Biochemist: The target is a bacterial radical SAM protein, or possibly one domain of it, and the binder is a 94-residue minibinder.

Target sequence: MLFRGDPSPQLPFAIKASEEALKNKKNKILRICWETNGLMNKNMLKKVVELSLISGGCIKFDLKAWNENLHIALTGMSNKKILENFAFVSQYIKNRPEVPLLIASTLLVPGYIDEKEIESIAKFIANLDPEIPYRLLAFYPHFYMRDLPLTSKNLAYRCYEIAKKVGLKRVSIGNVHLLN

Starting binder: GGFDLEALMNMDGVFIFLLGDDELANVNPEDLMEKGEDVISKKKIELTERFWEVEDEAAENGMSEEARRKLEEIALEYLAVSVGVFPLSKEDLQ

Structure prediction before any mutation:
Amino acid sequence: MLFRGDPSPQLPFAIKASEEALKNKKNKILRICWETNGLMNKNMLKKVVELSLISGGCIKFDLKAWNENLHIALTGMSNKKILENFAFVSQYIKNRPEVPLLIASTLLVPGYIDEKEIESIAKFIANLDPEIPYRLLAFYPHFYMRDLPLTSKNLAYRCYEIAKKVGLKRVSIGNVHLLN
Amino acid sequence: GGFDLEALMNMDGVFIFLLGDDELANVNPEDLMEKGEDVISKKKIELTERFWEVEDEAAENGMSEEARRKLEEIALEYLAVSVGVFPLSKEDLQ
Repeated sequence: MLFRGDPSPQLPFAIKASEEALKNKKNKILRICWETNGLMNKNMLKKVVELSLISGGCIKFDLKAWNENLHIALTGMSNKKILENFAFVSQYIKNRPEVPLLIASTLLVPGYIDEKEIESIAKFIANLDPEIPYRLLAFYPHFYMRDLPLTSKNLAYRCYEIAKKVGLKRVSIGNVHLLN
Repeated sequence: GGFDLEALMNMDGVFIFLLGDDELANVNPEDLMEKGEDVISKKKIELTERFWEVEDEAAENGMSEEARRKLEEIALEYLAVSVGVFPLSKEDLQ
């Protein structure tokens, strides 16, 4: 069981690999970008932020649900630490305002993630910084989720409008070709 | 056999983009993340469809040891694509 909501042993390896890559980049530009569930201890999170800032990269948090019980149902883990870590990273946006440091995404899992969930997540993000990019991702069932449908077009576009109405300036829908 | 929905939903990754010098001054890292996301998404879908093909064959013909090994290999490859370090180049972004 590689990731039962705990930080992967792969994260220390990824940090070391990123540091080594930066040492060996010579005169090339190397951007270190992260996709994370946000479950990191503070020491690792600070290293991820530092590597992203100095390399010109970004950090994308996978904010799966606002409601804690729903987040546990989907992932086995509370989202409290994830939200704390997201807010922590947001404080560093001003250190490099030229391009986004922090990005958020939410997978639109049919039957689990609805407009109310997206509104709550979007309000949280907007309260931190309305310029944080927010991606809504169309769902593709993998492996054991074979019986779940694709994300409907209607749900995806309603969630997009809700996120914009809340005040987010940079909202997009990913994997639009998967919408049903 | 330790592969479940919670593990799939909680995977982390890192994308390392190696690009030319001043060209990256104009490249938004959000766009880089979208391109990397597309590359990985295509691989995940391909692996899922291969997984389902083996499952369908096993449902028709019985779960052989070779079929079970194939399923495990596909799941491990999916995990490898989903976690760790992904060096991406300009070719990967085109």

What does the site look like?

Structural biologist: The binder's first strand pairs with a target strand running from Ile29 to Glu35. Its long third helix passes the target's basic Lys60, Arg135 and Arg170 and reaches an aromatic-rich target loop, Tyr140 to Arg146. All the structures and binding effects we discuss are computed, not measured.

Biochemist: Each step makes one substitution in the template, meaning the best binder so far. What does p.Glu55Gln, in the third helix, do?

Structural biologist: It is predicted to be neutral, so the template stays. Glu55 forms a salt bridge with target Arg146, whereas glutamine only grazes that arginine and Tyr144. Binder Asp56 also pairs with Arg146, which may make this charge dispensable.

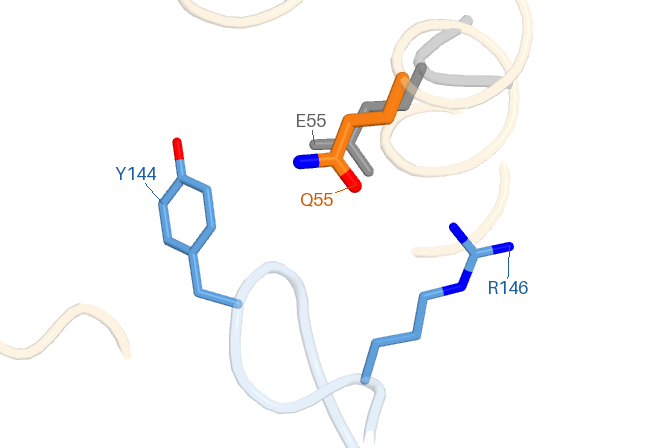
The p.Glu55Gln site with target Tyr144 and Arg146; in close-ups the old side chain is gray, the new one orange and target residues blue. Throughout, dashed lines are the polar contacts of just the one model drawn; the discussion ignores those that don't recur across predictions.

Biochemist: And p.Glu6Gln, in the first helix?

Structural biologist: That is also predicted to be neutral and is not kept. Glutamate rests against target Thr75 and Gly76, and glutamine retains the Thr75 contact. The acid has no salt bridge to lose, which may explain the tolerance.

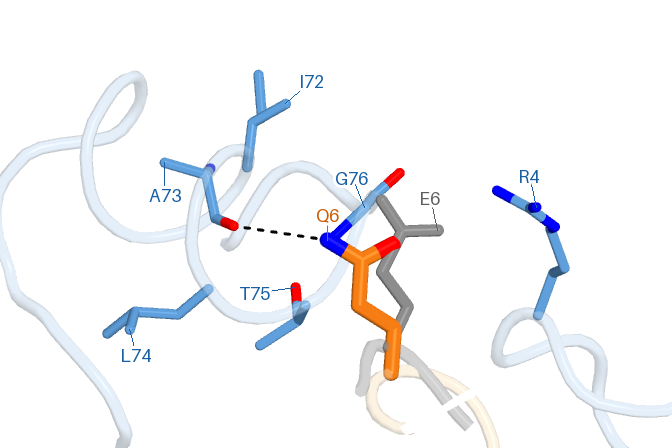
The p.Glu6Gln substitution beside target Arg4, Thr75 and Gly76.

Biochemist: What about p.Ile45Val, in the third helix?

Structural biologist: Predicted binding is about the same, and the template is unchanged. Both side chains lie against target Tyr140, so the extra carbon of isoleucine seems to add little.

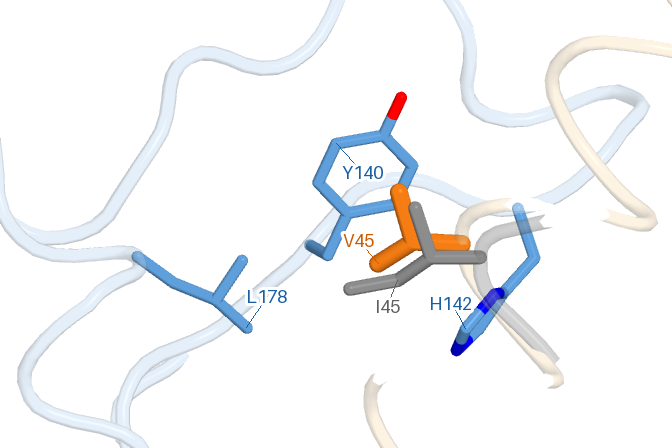
The p.Ile45Val substitution with target Tyr140, His142 and Leu178.

Biochemist: How does p.Leu79Asp, in the fourth helix, fare?

Structural biologist: The variant is expected to be a weaker binder, so leucine stays. Leu79 makes a hydrophobic contact with target Leu2, which a short, charged side chain would probably suit poorly. The variant cannot be placed reliably on the target, however, so its contacts are unknown.

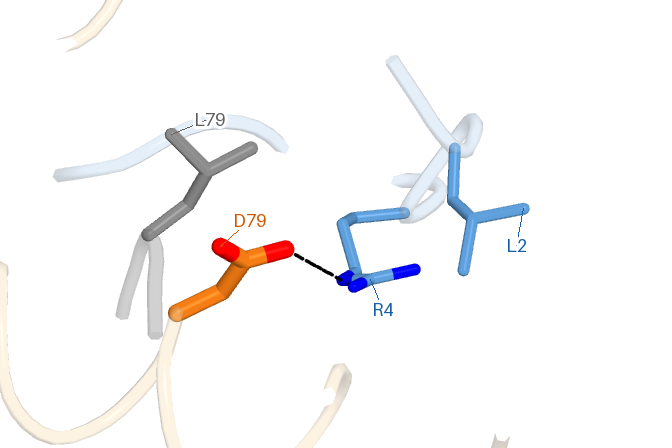
The p.Leu79Asp substitution with target Leu2 and Arg4.

Biochemist: Back in the first helix, what does p.Glu6Asn do?

Structural biologist: It is predicted to be neutral and is set aside. The shorter asparagine gives up target Thr75 and Gly76 without finding a stable partner. Together with the glutamine result, that suggests this side chain contributes little in the present template.

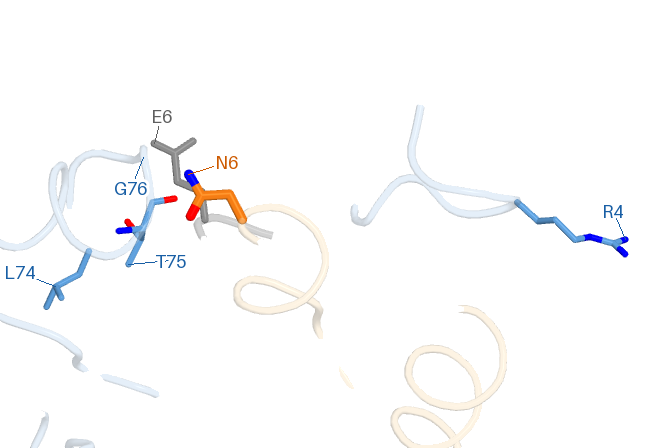
The p.Glu6Asn substitution near target Arg4, Thr75 and Gly76.

Biochemist: And p.Phe51Arg, in the third helix?

Structural biologist: This is predicted to be deleterious and is dropped. Phe51 sits against target Phe143, and replacing its ring with a flexible cation plausibly spoils that aromatic pairing. The modelled placement of the variant is too uncertain to show what arginine does instead.

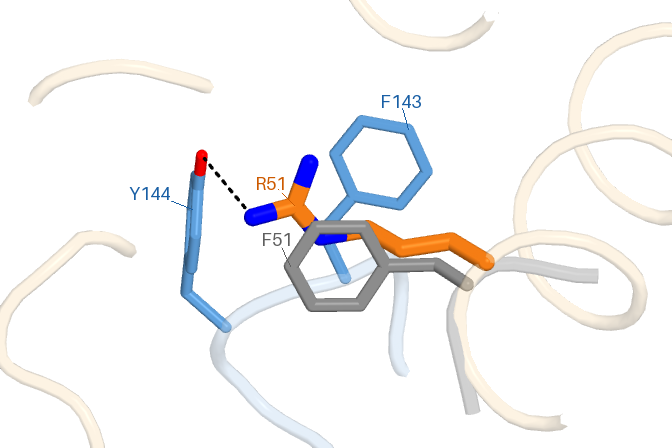
The p.Phe51Arg substitution with target Phe143 and Tyr144.

Biochemist: What happens with p.Gly13Arg, in the first strand?

Structural biologist: The variant is expected to be a stronger binder and becomes the template. Glycine offers only a backbone hydrogen bond to target Glu35. Arginine keeps it and adds a salt bridge to the same residue, a likely source of the gain. Binder Met11, Phe17 and Val85 also pick up contacts with target Pro9, Arg31 and Ala17, respectively.

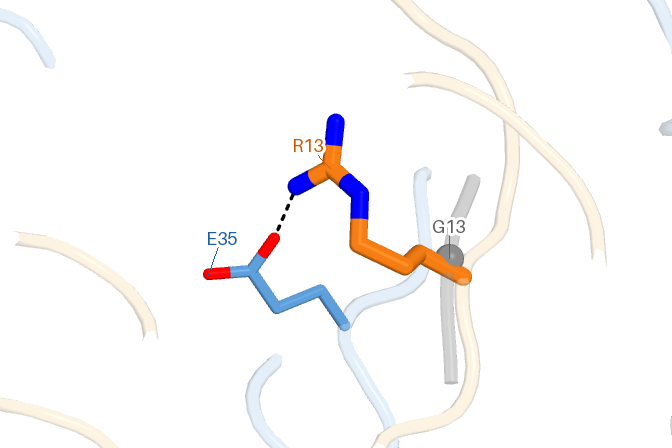
The p.Gly13Arg substitution with target Glu35.

Biochemist: With Arg13 in place, what about p.Phe17Gln, along the same strand?

Structural biologist: It is predicted to be strongly deleterious, so Phe17 remains. The backbone hydrogen bond to target Arg31 survives, but the ring's packing against Arg31 and Cys33 disappears. Polar glutamine apparently cannot cover that surface. The salt bridge from binder Asp4 to target Arg4 is also lost.

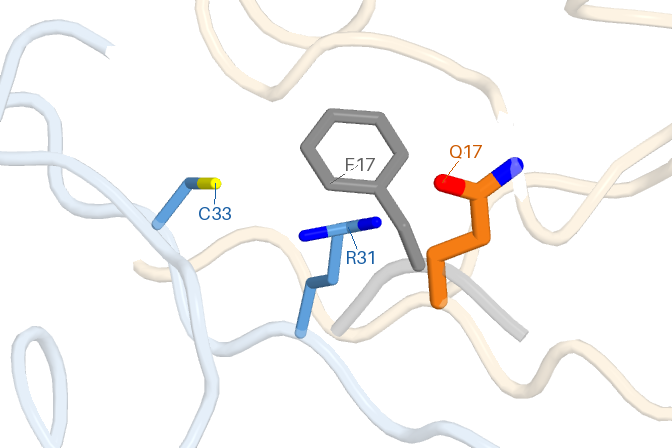
The p.Phe17Gln substitution with target Arg31 and Cys33.

Biochemist: What does p.Lys44Glu, in the third helix, do?

Structural biologist: It is predicted to be strongly beneficial and joins Arg13 in the template. Lysine and glutamate both touch target His142, so that contact alone does not explain the gain. An acid may better suit a site with several basic residues. Elsewhere, binder Glu6 gains a backbone hydrogen bond with target Arg4, and binder Phe15 shifts its packing from target Glu35 to Cys33.

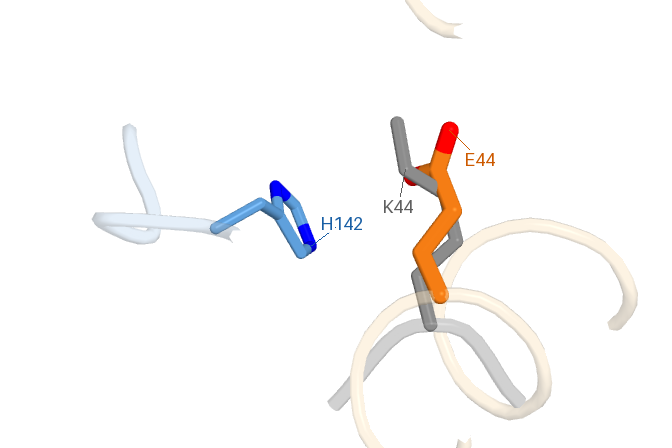
The p.Lys44Glu substitution with target His142.

Biochemist: And p.Asn10Gly, in the first helix?

Structural biologist: That variant is expected to be a much weaker binder and is discarded. Asn10 touches target Phe3 and hydrogen-bonds to target Lys64, while its backbone bonds to target Asn37. Glycine keeps only the backbone bond. Its flexibility may also loosen the helix, since nearby binder residues Asp4, Leu5 and Glu6 lose contacts too.

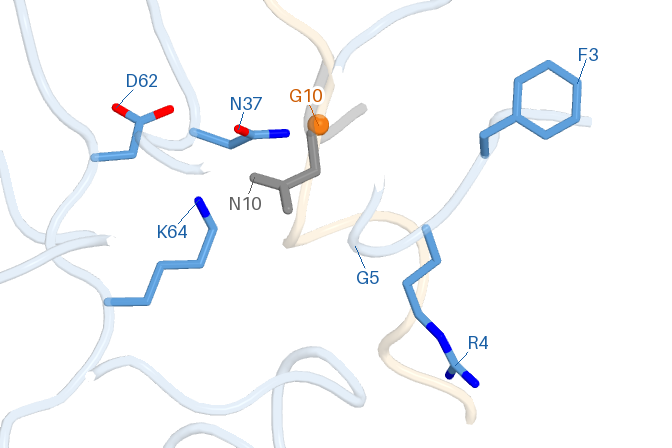
The p.Asn10Gly substitution among target Phe3, Asn37 and Lys64.

Biochemist: How about p.Glu30Tyr, near the start of the third helix?

Structural biologist: It is predicted to be deleterious, so glutamate stays. Both residues lie against target Ile103 and Pro133, but tyrosine exchanges a salt bridge with target Arg170 for a hydrogen bond to Ser172. The charge pair appears to be worth more.

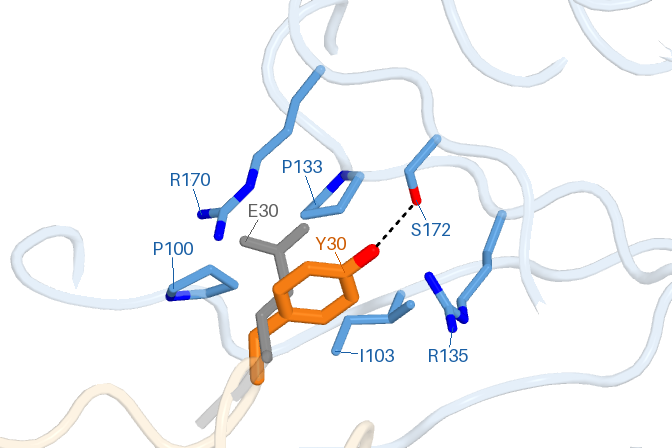
The p.Glu30Tyr substitution with target Ile103, Pro133, Arg170 and Ser172.

Biochemist: What comes of p.Leu18Phe, in the first strand?

Structural biologist: The result is expected to be a much weaker binder, and the template keeps leucine. Either side chain contacts target Leu30, so the local contacts give no clear reason. The bulkier ring may shift how the binder sits, as distant binder residues Glu6 and Met9 lose contacts with the target's aromatic loop.

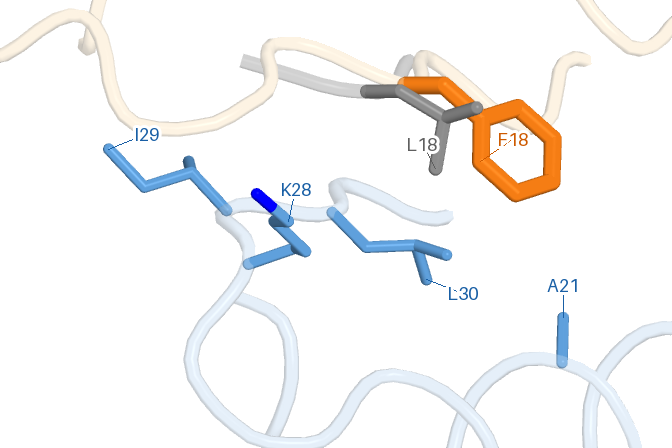
The p.Leu18Phe substitution near target Ala21, Lys28 and Leu30.

Biochemist: And p.Glu37Arg, in the third helix?

Structural biologist: This step is predicted to be deleterious and is not carried forward. Glu37 forms salt bridges with target Lys60 and Arg135. Arginine pairs with target Glu35 instead, but brings its positive charge close to Lys60. The lost bridges and the repulsion probably outweigh the new pairing.

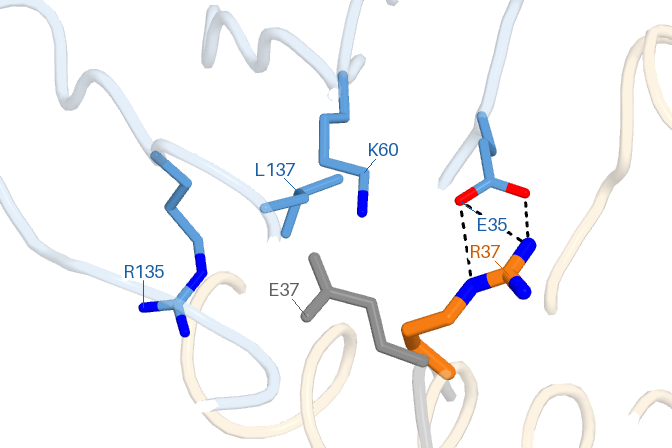
The p.Glu37Arg substitution with target Glu35, Lys60 and Arg135.

Biochemist: What does p.Phe15Val, in the first strand, do?

Structural biologist: It is predicted to be strongly deleterious, so Phe15 stays. Valine preserves the backbone hydrogen bond with target Cys33 but loses the ring's packing against that residue. Although valine generally suits strands, it seems too short here.

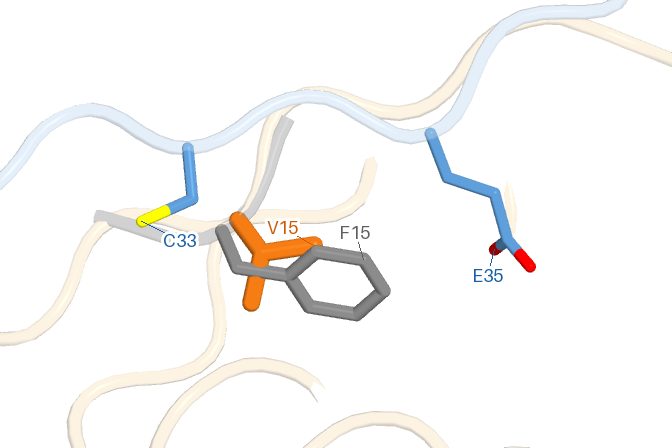
The p.Phe15Val substitution with target Cys33 and Glu35.

Biochemist: How does p.Phe17Met, on the same strand, compare with the template?

Structural biologist: It is expected to be a much weaker binder and is not adopted. Like phenylalanine, methionine bonds to the backbone of target Arg31 and touches Cys33, so those contacts do not explain the drop. Elsewhere, binder Leu32 loses its contact with Arg31. Taken with glutamine, this suggests that the position needs the shape of a flat, rigid ring as well as hydrophobicity.

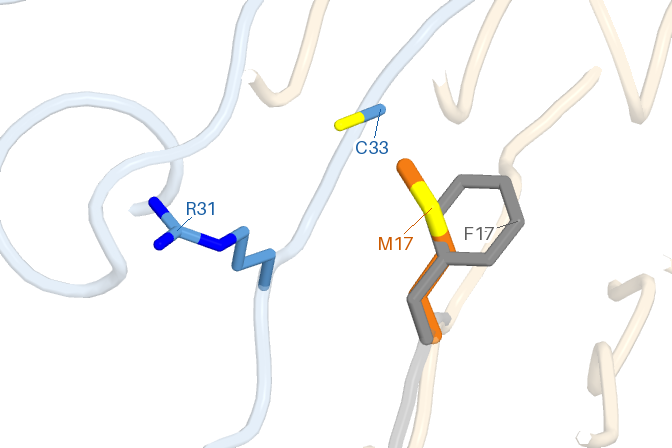
The p.Phe17Met substitution with target Arg31 and Cys33.

Biochemist: What about p.Asp12Thr, in the loop before that strand?

Structural biologist: That is predicted to be strongly deleterious, and aspartate is retained. Asp12 hydrogen-bonds to target Thr36 and the backbone of Asn37, while its own backbone bonds to target Ser8. Threonine keeps the Thr36 bond and touches target Trp34, but loses the links to Ser8 and Asn37. The carboxylate probably helps anchor this loop.

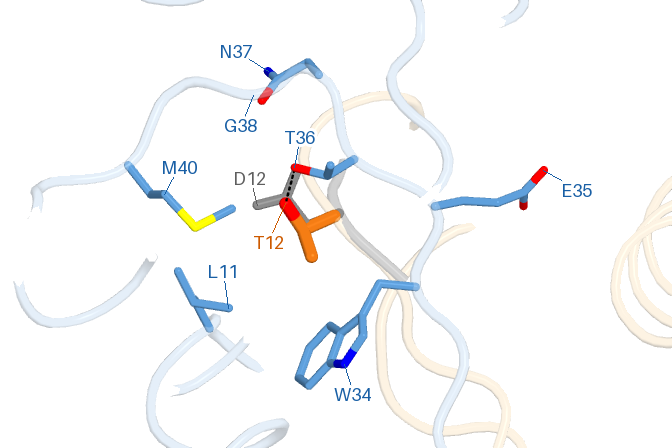
The p.Asp12Thr substitution among target Trp34, Thr36 and Asn37.

Biochemist: And p.Ile45Ser, in the third helix?

Structural biologist: It is predicted to be neutral, leaving the template as it is. Isoleucine touches target Tyr140, whereas serine makes no lasting contact with the target. With valine also tolerated, this position seems to carry little of the interface.

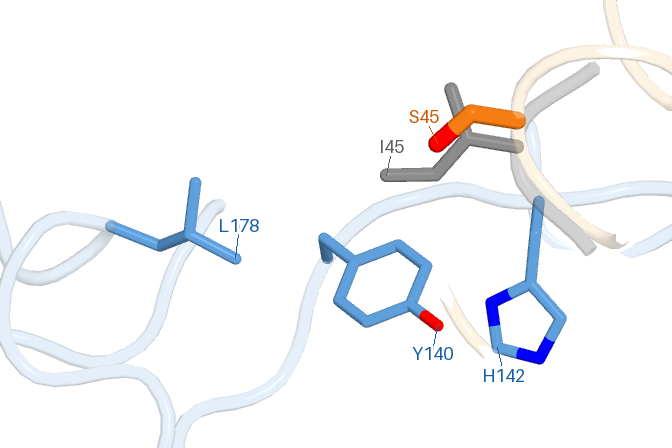
The p.Ile45Ser substitution with target Tyr140, His142 and Leu178.

Biochemist: Which design comes out best overall?

Structural biologist: The one carrying p.Gly13Arg and p.Lys44Glu. It is expected to be a much stronger binder than the starting design, and its interface is modelled with confidence.

Final binder: GGFDLEALMNMDRVFIFLLGDDELANVNPEDLMEKGEDVISKKEIELTERFWEVEDEAAENGMSEEARRKLEEIALEYLAVSVGVFPLSKEDLQ

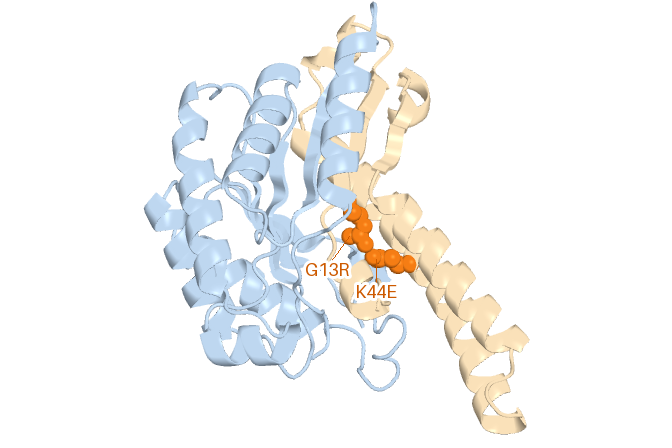
The whole final complex, with the target pale blue, the binder pale orange and the side chains from p.Gly13Arg and p.Lys44Glu as orange spheres.

Biochemist: So what does this target want from a binder?

Structural biologist: The predictions favor a paired strand with well-fitted side chains. On the binder, that means arginine at 13 facing target Glu35, phenylalanines at 15 and 17 over target Cys33, and leucine at 18 against target Leu30. Leading into that strand, binder Asn10 and Asp12 supply hydrogen bonds worth preserving.

Along the third helix, they favor acids at binder positions 30 and 37 for the target's basic patch, and glutamate over lysine at 44, beside target His142. Binder Phe51 and Leu79 appear best left hydrophobic. Binder positions 6, 45 and 55 tolerate the substitutions tried, with no predicted gain.

They disfavor replacing the strand's rings, enlarging Leu18 to phenylalanine, stripping the hydrogen bonds at 10 and 12, removing the acids at 30 or 37, and putting arginine at 51 or aspartate at 79. Backbone pairing alone appears insufficient, since several variants keep it at the substituted position and are still expected to be much weaker binders.